# Meeting a Tryptophan: Nanobody Mutations on a Four-Helix Bundle

The most distinctive residue in this patch is a tryptophan: broad, aromatic and flanked by charged neighbors. It belongs to a four-helix bundle protein from an unclassified Candidatus Omnitrophota bacterium. The binder is a nanobody, which meets it mainly through two loops, CDR2 and CDR3. Nothing described here was made or tested in a laboratory; every structure and every effect on binding is a computed prediction.

Target sequence: MPIYPDRRGFFKKTRFSVKKPIRSFRDLEVYQRTARLATEIYSKIMPVLEGKNCPVKDKLTEIALFIPSSIAVAHSRRFEGKEELKIMEEILEACNKAVVYLEQIRDIFAQELDRVLCEDLIKRYIYARRKIFNLYKAWLRFGQEHALNK

Starting nanobody: QVQLQESGGGLVQPGGSLRLSCAASGFTSSIAAMGWFRQAPGKEREFVAASLSLLGSTNYADSVKGRFTISTDNAKNTVYLQMNSLNSGDTAVYYCAAAVLRGESDDDPKFEFYWGQGTQVTVSS

This is the structural model for those sequences.
Amino acid sequence: MPIYPDRRGFFKKTRFSVKKPIRSFRDLEVYQRTARLATEIYSKIMPVLEGKNCPVKDKLTEIALFIPSSIAVAHSRRFEGKEELKIMEEILEACNKAVVYLEQIRDIFAQELDRVLCEDLIKRYIYARRKIFNLYKAWLRFGQEHALNK
Amino acid sequence: QVQLQESGGGLVQPGGSLRLSCAASGFTSSIAAMGWFRQAPGKEREFVAASLSLLGSTNYADSVKGRFTISTDNAKNTVYLQMNSLNSGDTAVYYCAAAVLRGESDDDPKFEFYWGQGTQVTVSS
Repeated sequence: MPIYPDRRGFFKKTRFSVKKPIRSFRDLEVYQRTARLATEIYSKIMPVLEGKNCPVKDKLTEIALFIPSSIAVAHSRRFEGKEELKIMEEILEACNKAVVYLEQIRDIFAQELDRVLCEDLIKRYIYARRKIFNLYKAWLRFGQEHALNK
Repeated sequence: QVQLQESGGGLVQPGGSLRLSCAASGFTSSIAAMGWFRQAPGKEREFVAASLSLLGSTNYADSVKGRFTISTDNAKNTVYLQMNSLNSGDTAVYYCAAAVLRGESDDDPKFEFYWGQGTQVTVSS
């Protein structure tokens, strides 16, 4: 007996499609973007802060890893309804915190860090949050069974 | 401009199956979600199932869980509803719906919701 969601059989999509099916959380664009952000913070920000008195350093590291990790958890629970919504809310909150921490680091270490790099990272967290937030709002509207209310 | 075209409704015996399709056209923006609602005579329209594009998430009304399966073909902007083990309580007009993102926002994204004309499903002995 065939198992959903793998109902894409002989006539699914053409061989010339460039889009891949979602097979794991690694295929999600928001995962890829936020995982890269975490890597860049580790490789480009943290070495500059080594040995400095920076209370937000550990918080930024923690939150940067939390975001892609939690996207993977949300994806694994995508058939569980309300639990996915709660995780999405935590991810949105974490994106806001990442922006705040990066703004603090940018301003405190303005002479040690490239301002353009910091602003690029901030902009990319805002972008990721926007994509997740728009999905969260769409889910909320459909999940509440009164999407008719515009 | 934006149009949703349902197909696949009809008359079926209890225990039978039907597959509904809904093709979306005329979009200039990304479809954030597609789904199905239904309205039985004398009742309010109720949610049946939805598919969200970003995480591949699906959601079902309790009354259809395990019997209905929603799926999508994103290359065709089409959503399907496979309905199995149908009973008389499933008799209704089934409407396709799509949420189209008109304006991204950090605070208040703007959605427009579009509805198909509906397709009748009748479960009768």

Residues are numbered sequentially along each chain, not by an antibody scheme. The target's tryptophan is W139. Each trial altered the parent sequence, the best design so far, and a variant replaced it only if predicted to bind better.

## CDR2 beside W139, CDR3 beside F142

Trial 1 was S57G/K110E. In CDR2, the binder's S57 touched target residues R78 and W139 and hydrogen-bonded to E84. K110, in CDR3, had no steady target contact. Against the parent sequence, the S57G/K110E variant was predicted to lose on affinity. Neither new residue could be placed reliably. Glycine has no side chain to replace serine's contacts, which may be part of the reason, but the mutations were not separated.

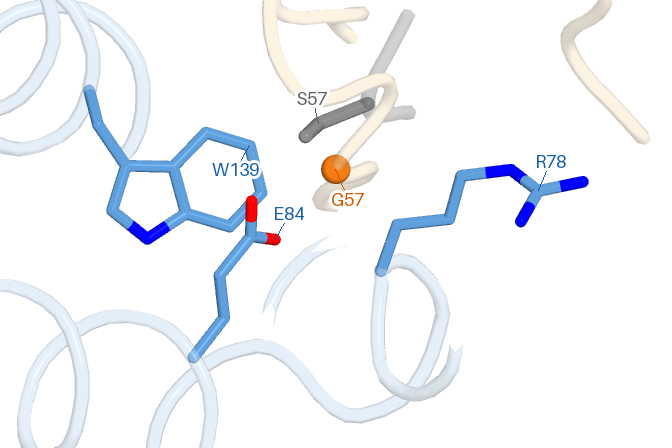
S57G in CDR2, with target residues R78, E84 and W139 in blue, the old side chain in gray and the new one in orange. Throughout, dashed lines are the polar contacts of just the one model drawn; the description keeps to bonds found in a majority of the models.

Trial 2 was A97V/S105R, both in CDR3. A97 rested against the target's F142, while S105 lightly touched R130, F133 and N134. A97V/S105R vs. the parent sequence: predicted weaker. The model settled on no dependable position for either replacement. Both are larger than the residues they replaced, so crowding is one possible cause.

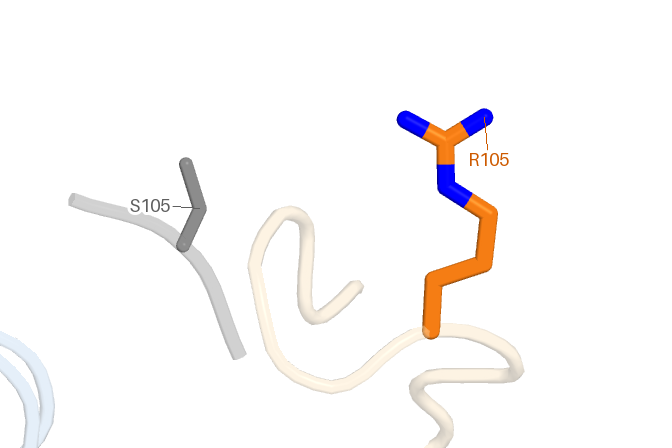
S105R in CDR3, with the variant laid onto the earlier design's pose and no target residue close enough to be drawn.

Trial 3 was D107E/F113Y, again in CDR3. D107 made only slight contact with the target's F133, and F113 lay against R141 and F142. Applied to the parent sequence, D107E/F113Y was predicted to favor binding, and it became the new parent. E107 still made only light contact, now with F133 and K137, and Y113 grazed R141. The clearer gains were at neighboring binder residues: D108 formed a salt bridge with the target's R141, P109 a backbone hydrogen bond to it, and F111 a new contact with it. Those may explain the gain, though not which mutation produced it.

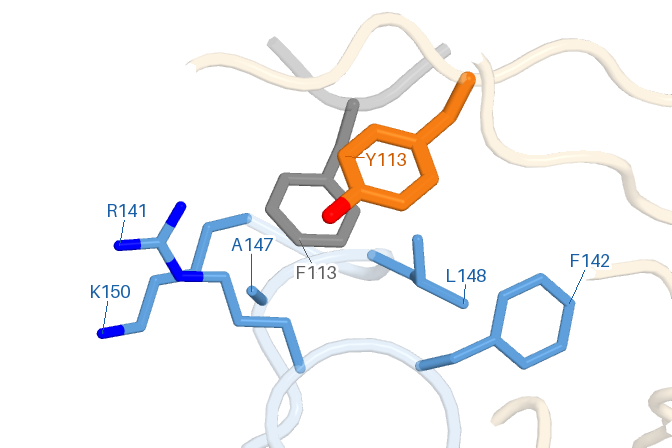
F113Y in CDR3, with target residues R141, F142, A147, L148 and K150.

## From M88 to K131

Trial 4 was L55F/S57F, two changes in CDR2. L55 touched target residues L28, E84 and M88 and made a backbone hydrogen bond to H75. S57 still had its contacts with R78 and W139 and its hydrogen bond to E84. Against the parent sequence, the L55F/S57F variant was predicted to win on affinity by a wide margin, and it was carried forward. F55 now met the target's I71, A74, M88 and L135, while F57 covered A74, R78, E84, M88 and W139. Elsewhere on the binder, F47 reached Q144, A50 reached W139, and N59's side chain hydrogen-bonded to the backbone of G143. Two large aromatic side chains probably buried more greasy surface than leucine and serine had, but their shares cannot be divided.

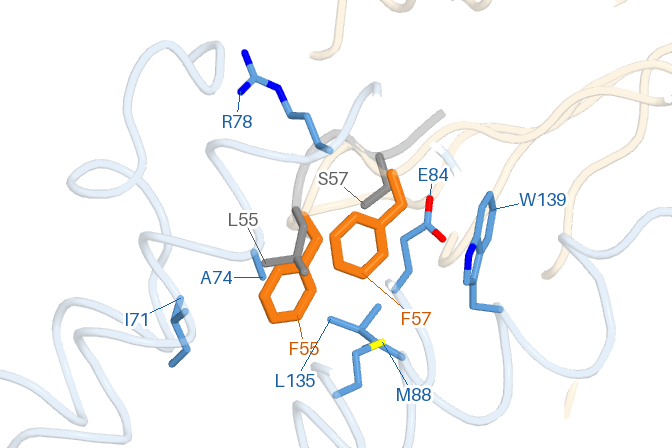
L55F/S57F in CDR2, with target residues I71, A74, R78, E84, M88, L135 and W139.

Trial 5 was E104D, a single change in CDR3. E104 formed a salt bridge with the target's K131. E104D vs. the parent sequence: predicted far weaker. D104 contacted R130 instead, the salt bridge was gone, and the binder's F55 lost its contact with L135. Aspartate has the same charge but is shorter, so reach is the likely problem.

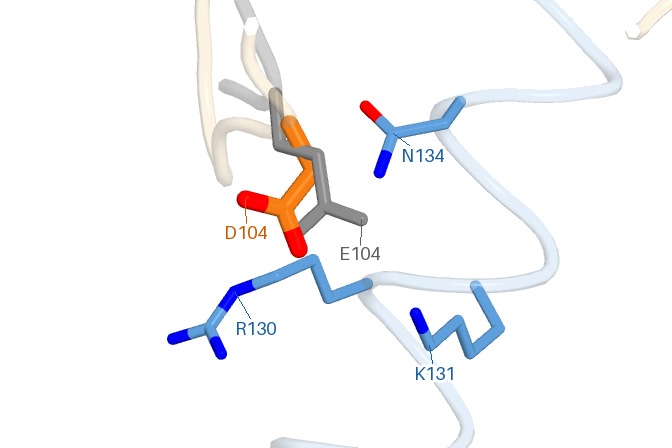
E104D in CDR3, with the old binder laid onto the new pose and target residues R130, K131 and N134.

## N59, S105 and their neighbors

Trial 6 was N59Q/S105P. In CDR2, N59 lay against the target's W139 and its side chain hydrogen-bonded to the backbone of G143. In CDR3, S105 made a backbone hydrogen bond to N134. Applied to the parent sequence, N59Q/S105P was predicted to disfavor binding strongly. The new residues had no trustworthy placement. Glutamine is longer than asparagine and proline stiffens the chain, so either could have disturbed a hydrogen bond.

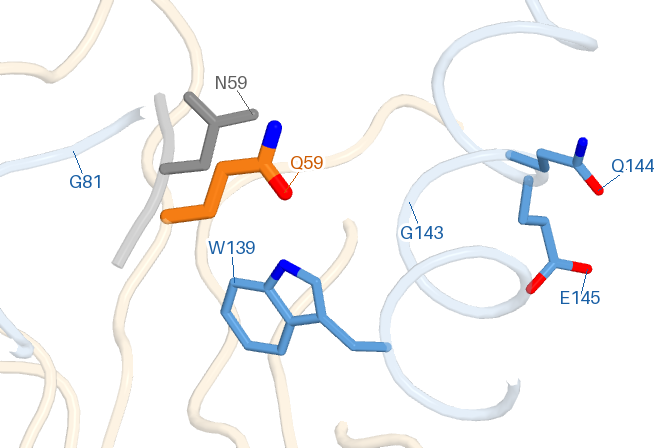
N59Q in CDR2, with target residues G81, W139, G143, Q144 and E145.

Trial 7 was F57P. F57 spanned the target's A74, R78, E84, M88 and W139. Against the parent sequence, the F57P variant was predicted to lose on affinity by a wide margin. P57 kept only E84 and W139. E104 gained a contact with R130, but F47 lost Q144, T58 lost its backbone-to-backbone hydrogen bond with R78, and N59 lost its bond to G143. Proline is smaller than phenylalanine and not aromatic, so it probably covered too little of the site.

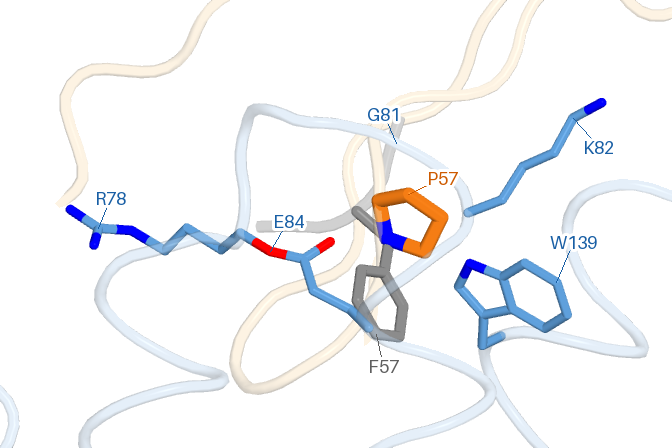
F57P in CDR2, with the old binder laid onto the new pose and target residues R78, G81, K82, E84 and W139.

Trial 8 was S51R/S105V. S51, in CDR2, only grazed the target's W139, while S105 held its backbone hydrogen bond to N134. S51R/S105V vs. the parent sequence: predicted far weaker. No firm position emerged for either new side chain. Both are bulkier than serine, so crowding may have contributed, but the pair leaves the blame undivided.

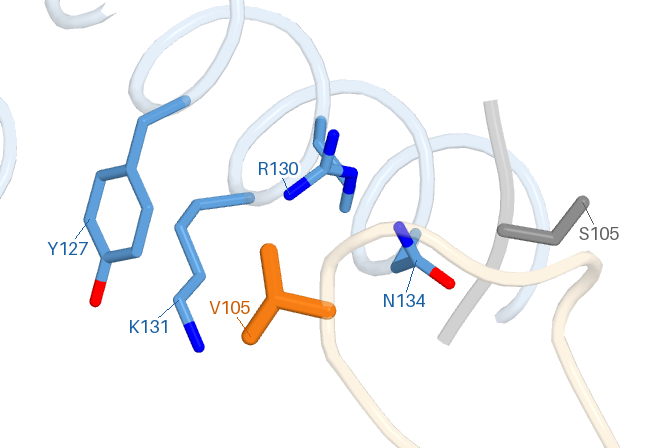
S105V in CDR3, with the variant laid onto the earlier design's pose and target residues Y127, R130, K131 and N134.

## From F142 across the CDR2 loop

Trial 9 was A33M, in CDR1. The small A33 sat against the target's F142. Applied to the parent sequence, A33M was predicted to disfavor binding. M33 itself touched more of the target, adding A138 and W139 to F142, and L54 gained I132. F47, however, lost G143, Q144 and E145. The longer side chain may have gained its contacts at F47's expense.

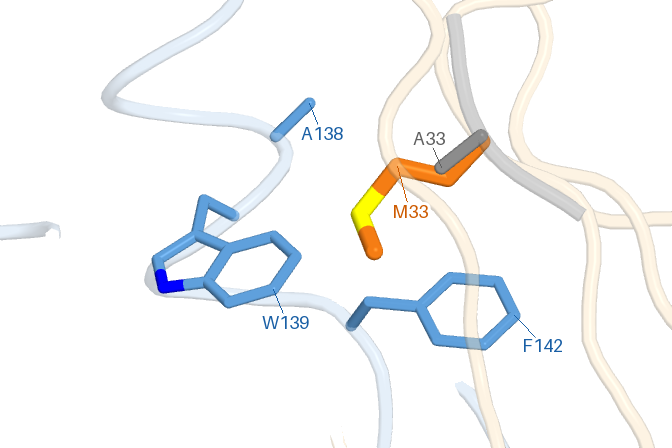
A33M in CDR1, with target residues A138, W139 and F142.

Trial 10 was F57S/P109G. F57 still covered its five target residues, from A74 to W139. P109, in CDR3, touched F133, N134 and K137 and made a backbone hydrogen bond to R141. Against the parent sequence, the F57S/P109G variant was predicted to lose on affinity by a wide margin. Neither replacement was placed with confidence. Both are smaller than the originals, so lost contact surface is a plausible cause.

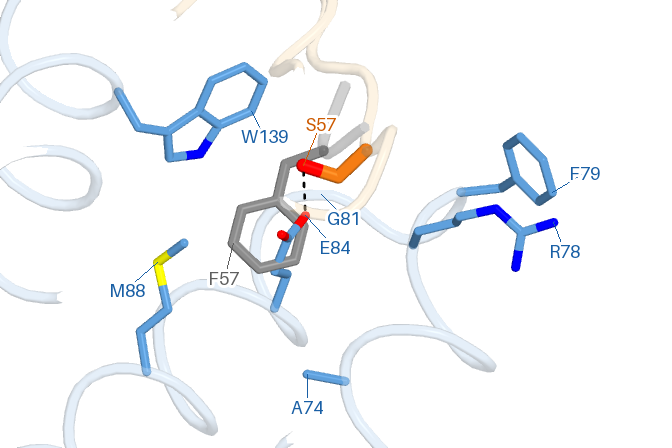
F57S in CDR2, with target residues A74, R78, F79, G81, E84, M88 and W139.

Trial 11 was G56F/N59D, both in CDR2. G56 just grazed the target's R78; N59 had its W139 contact and its hydrogen bond to G143. G56F/N59D vs. the parent sequence: predicted far weaker. F56 found R23, L28 and H75, and the binder's D62 no longer sat near the like-charged E145. But D59 kept only W139, and F47 lost Q144 and E145. The missing hydrogen bond may have outweighed the gains, with F56's own effect unresolved.

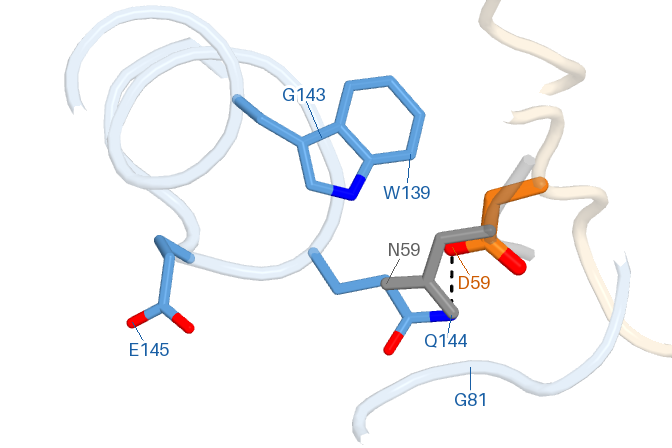
N59D in CDR2, with target residues G81, W139, G143, Q144 and E145.

Trial 12 was S105D, tested alone. S105's link to the target was its backbone hydrogen bond to N134. Applied to the parent sequence, S105D was predicted to disfavor binding. D105 kept that bond, while F47 lost G143 and Q144 and F55 lost L135. The contacts do not show why a change here would affect those distant residues.

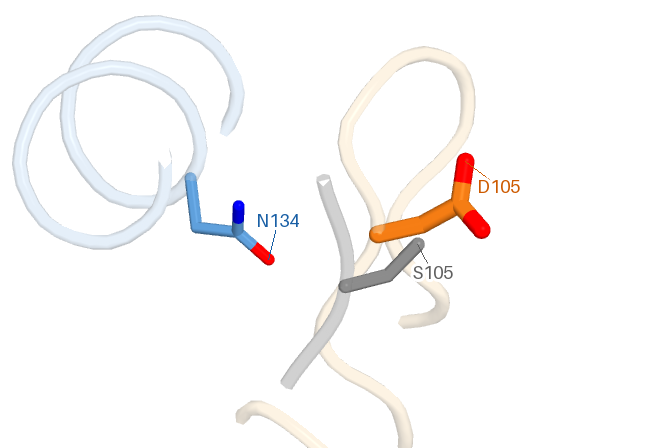
S105D in CDR3, with target residue N134.

## Position 57 and the rest of CDR2

Trial 13 was F57L, which replaced an aromatic ring with a smaller greasy side chain where F57 met A74, R78, E84, M88 and W139. Against the parent sequence, the F57L variant was predicted to lose on affinity. L57 kept all but A74. F37 gained E145, L54 gained I132 and F55 gained L28, while F47 lost Q144, A50 lost W139 and F55 lost L135. Leucine's smaller size and lack of a ring may explain the drop.

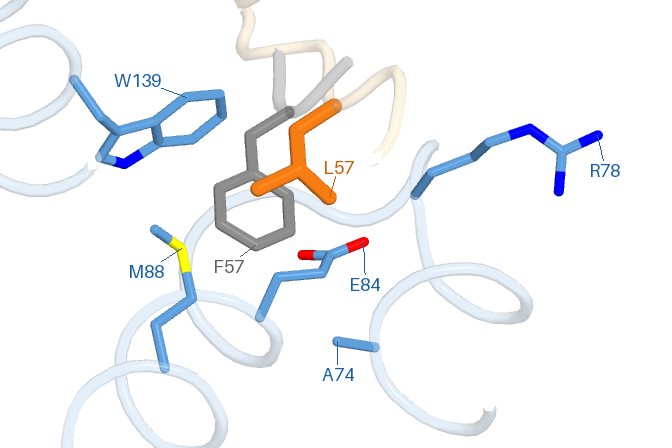
F57L in CDR2, with target residues A74, R78, E84, M88 and W139.

Trial 14 was G56Y/P109Y. G56 had its faint contact with the target's R78, and P109 its contacts with F133, N134 and K137 plus the backbone hydrogen bond to R141. G56Y/P109Y vs. the parent sequence: predicted far weaker. Neither tyrosine had a dependable position. Both are much larger than what they replaced, so poor fit is possible at either site.

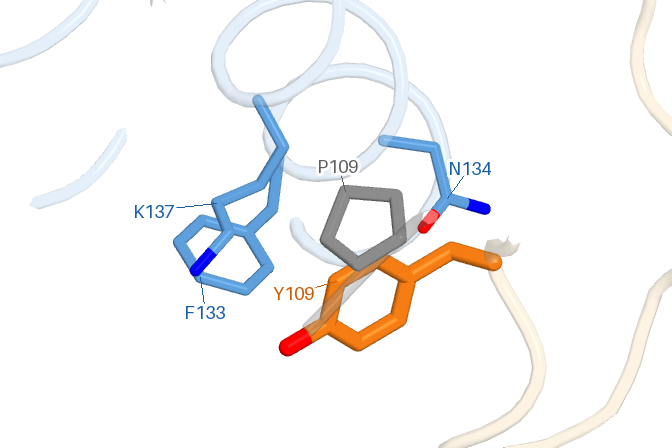
P109Y in CDR3, with target residues F133, N134 and K137.

Trial 15 was A32V/F57M. A32, in CDR1, lightly touched the target's L135 and A138; F57 had its usual five partners. Applied to the parent sequence, A32V/F57M was predicted to disfavor binding. V32 met L135 and A138 more firmly, and M57 kept every partner but A74. L52 gained A138, F55 gained L28 and E104 gained R130, but F47 lost Q144 and E145, and A50 lost W139. Methionine is greasy but not aromatic, which may have mattered, though A32V clouds the reading.

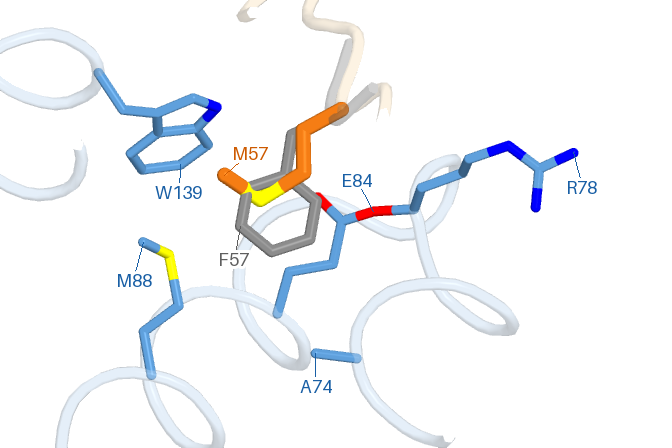
F57M in CDR2, with target residues A74, R78, E84, M88 and W139.

Trial 16 was S29P/T58A. S29, in CDR1, had no steady target contact, and T58, in CDR2, shared a backbone-to-backbone hydrogen bond with the target's R78. Against the parent sequence, the S29P/T58A variant was predicted to lose on affinity by a wide margin. A58 kept the bond and touched F79; P29 still touched nothing steadily. F47 lost G143 and Q144, and F55 lost L135. These modest shifts do not fully explain so large a drop.

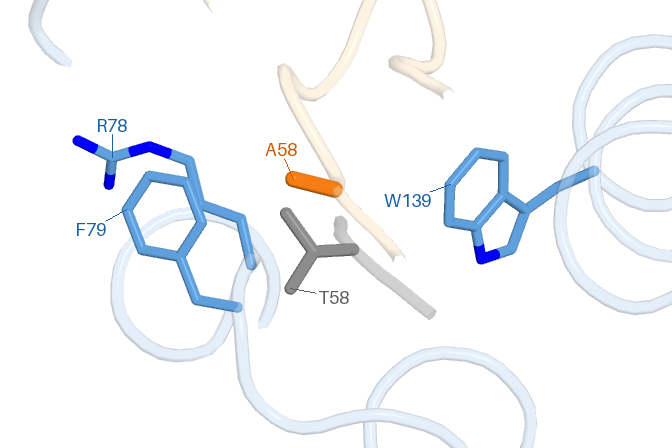
T58A in CDR2, with target residues R78, F79 and W139.

Trial 17 was L54D, in CDR2. L54 lay against the target's L28, V30 and L135. L54D vs. the parent sequence: predicted stronger, so D54 was carried forward. It kept all three contacts but brought a negative charge close to the target's E29, which should, if anything, hurt. The contacts do not explain the gain.

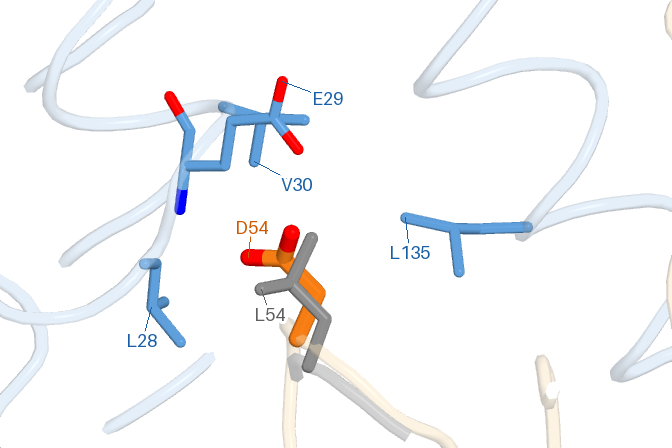
L54D in CDR2, with target residues L28, E29, V30 and L135.

Trial 18 was L52M/E104N. L52, in CDR2, touched the target's L135 and W139, and E104 held its salt bridge with K131. Applied to the parent sequence, L52M/E104N was predicted to disfavor binding strongly. M52 added M88, but N104 only brushed R130 and N134, F47 lost G143, and S105 lost its backbone hydrogen bond to N134. Asparagine carries no charge, so it could not replace the salt bridge, a likely part of the loss.

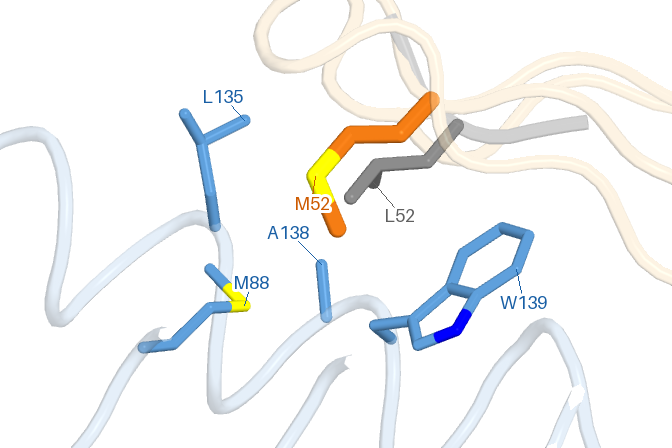
L52M in CDR2, with target residues M88, L135, A138 and W139.

## The best design and what this target wants

The best design carried L54D, L55F, S57F, D107E and F113Y, and was predicted to bind far better than the starting nanobody.

Final nanobody: QVQLQESGGGLVQPGGSLRLSCAASGFTSSIAAMGWFRQAPGKEREFVAASLSDFGFTNYADSVKGRFTISTDNAKNTVYLQMNSLNSGDTAVYYCAAAVLRGESDEDPKFEYYWGQGTQVTVSS

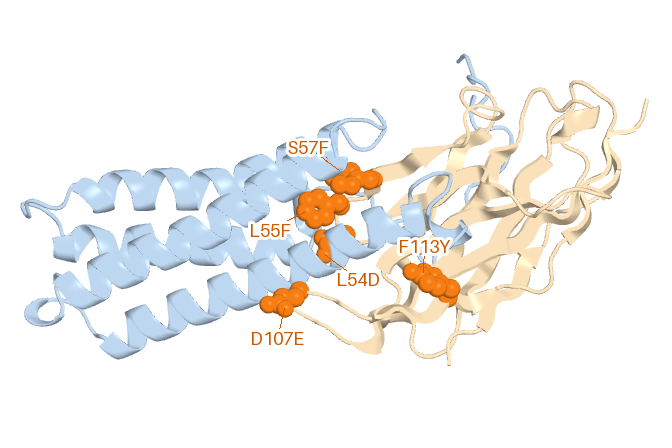
The whole final complex, with the target in pale blue, the binder in pale orange, and the side chains that differ from the start as orange spheres.

The predictions favor a large aromatic side chain at binder position 57, against the target's A74, R78, E84, M88 and W139. Leucine and proline each fell short there alone, and serine and methionine did so in pairs. Phenylalanine at 55 suits the greasy stretch around I71, A74, M88 and L135, but it was tested only together with F57.

Position 104 favors glutamate, with both the charge and the length to reach K131. Aspartate alone was predicted far worse, and asparagine fared no better in a pair. Asparagine at 59 appears worth keeping for its contact with W139 and its bond to G143, though both replacements were tested in pairs. Serine is the safest choice at 105: aspartate failed alone, and arginine, proline and valine failed in company.

At position 33, small alanine was favored over methionine beside F142. P109 also looks worth keeping, with the same doubt about paired mutations. Aspartate at 54 was favored on its own, for reasons the contacts leave open. The gain from E107 and Y113 belongs to the pair, and came with new contacts to R141.

The predictions advise against shrinking the side chain at 57, shortening or neutralizing the one at 104, and adding bulk at 33. They also suggest that a new contact is not enough if it costs others elsewhere: M33 touched more of the target, yet its variant was predicted to bind less well.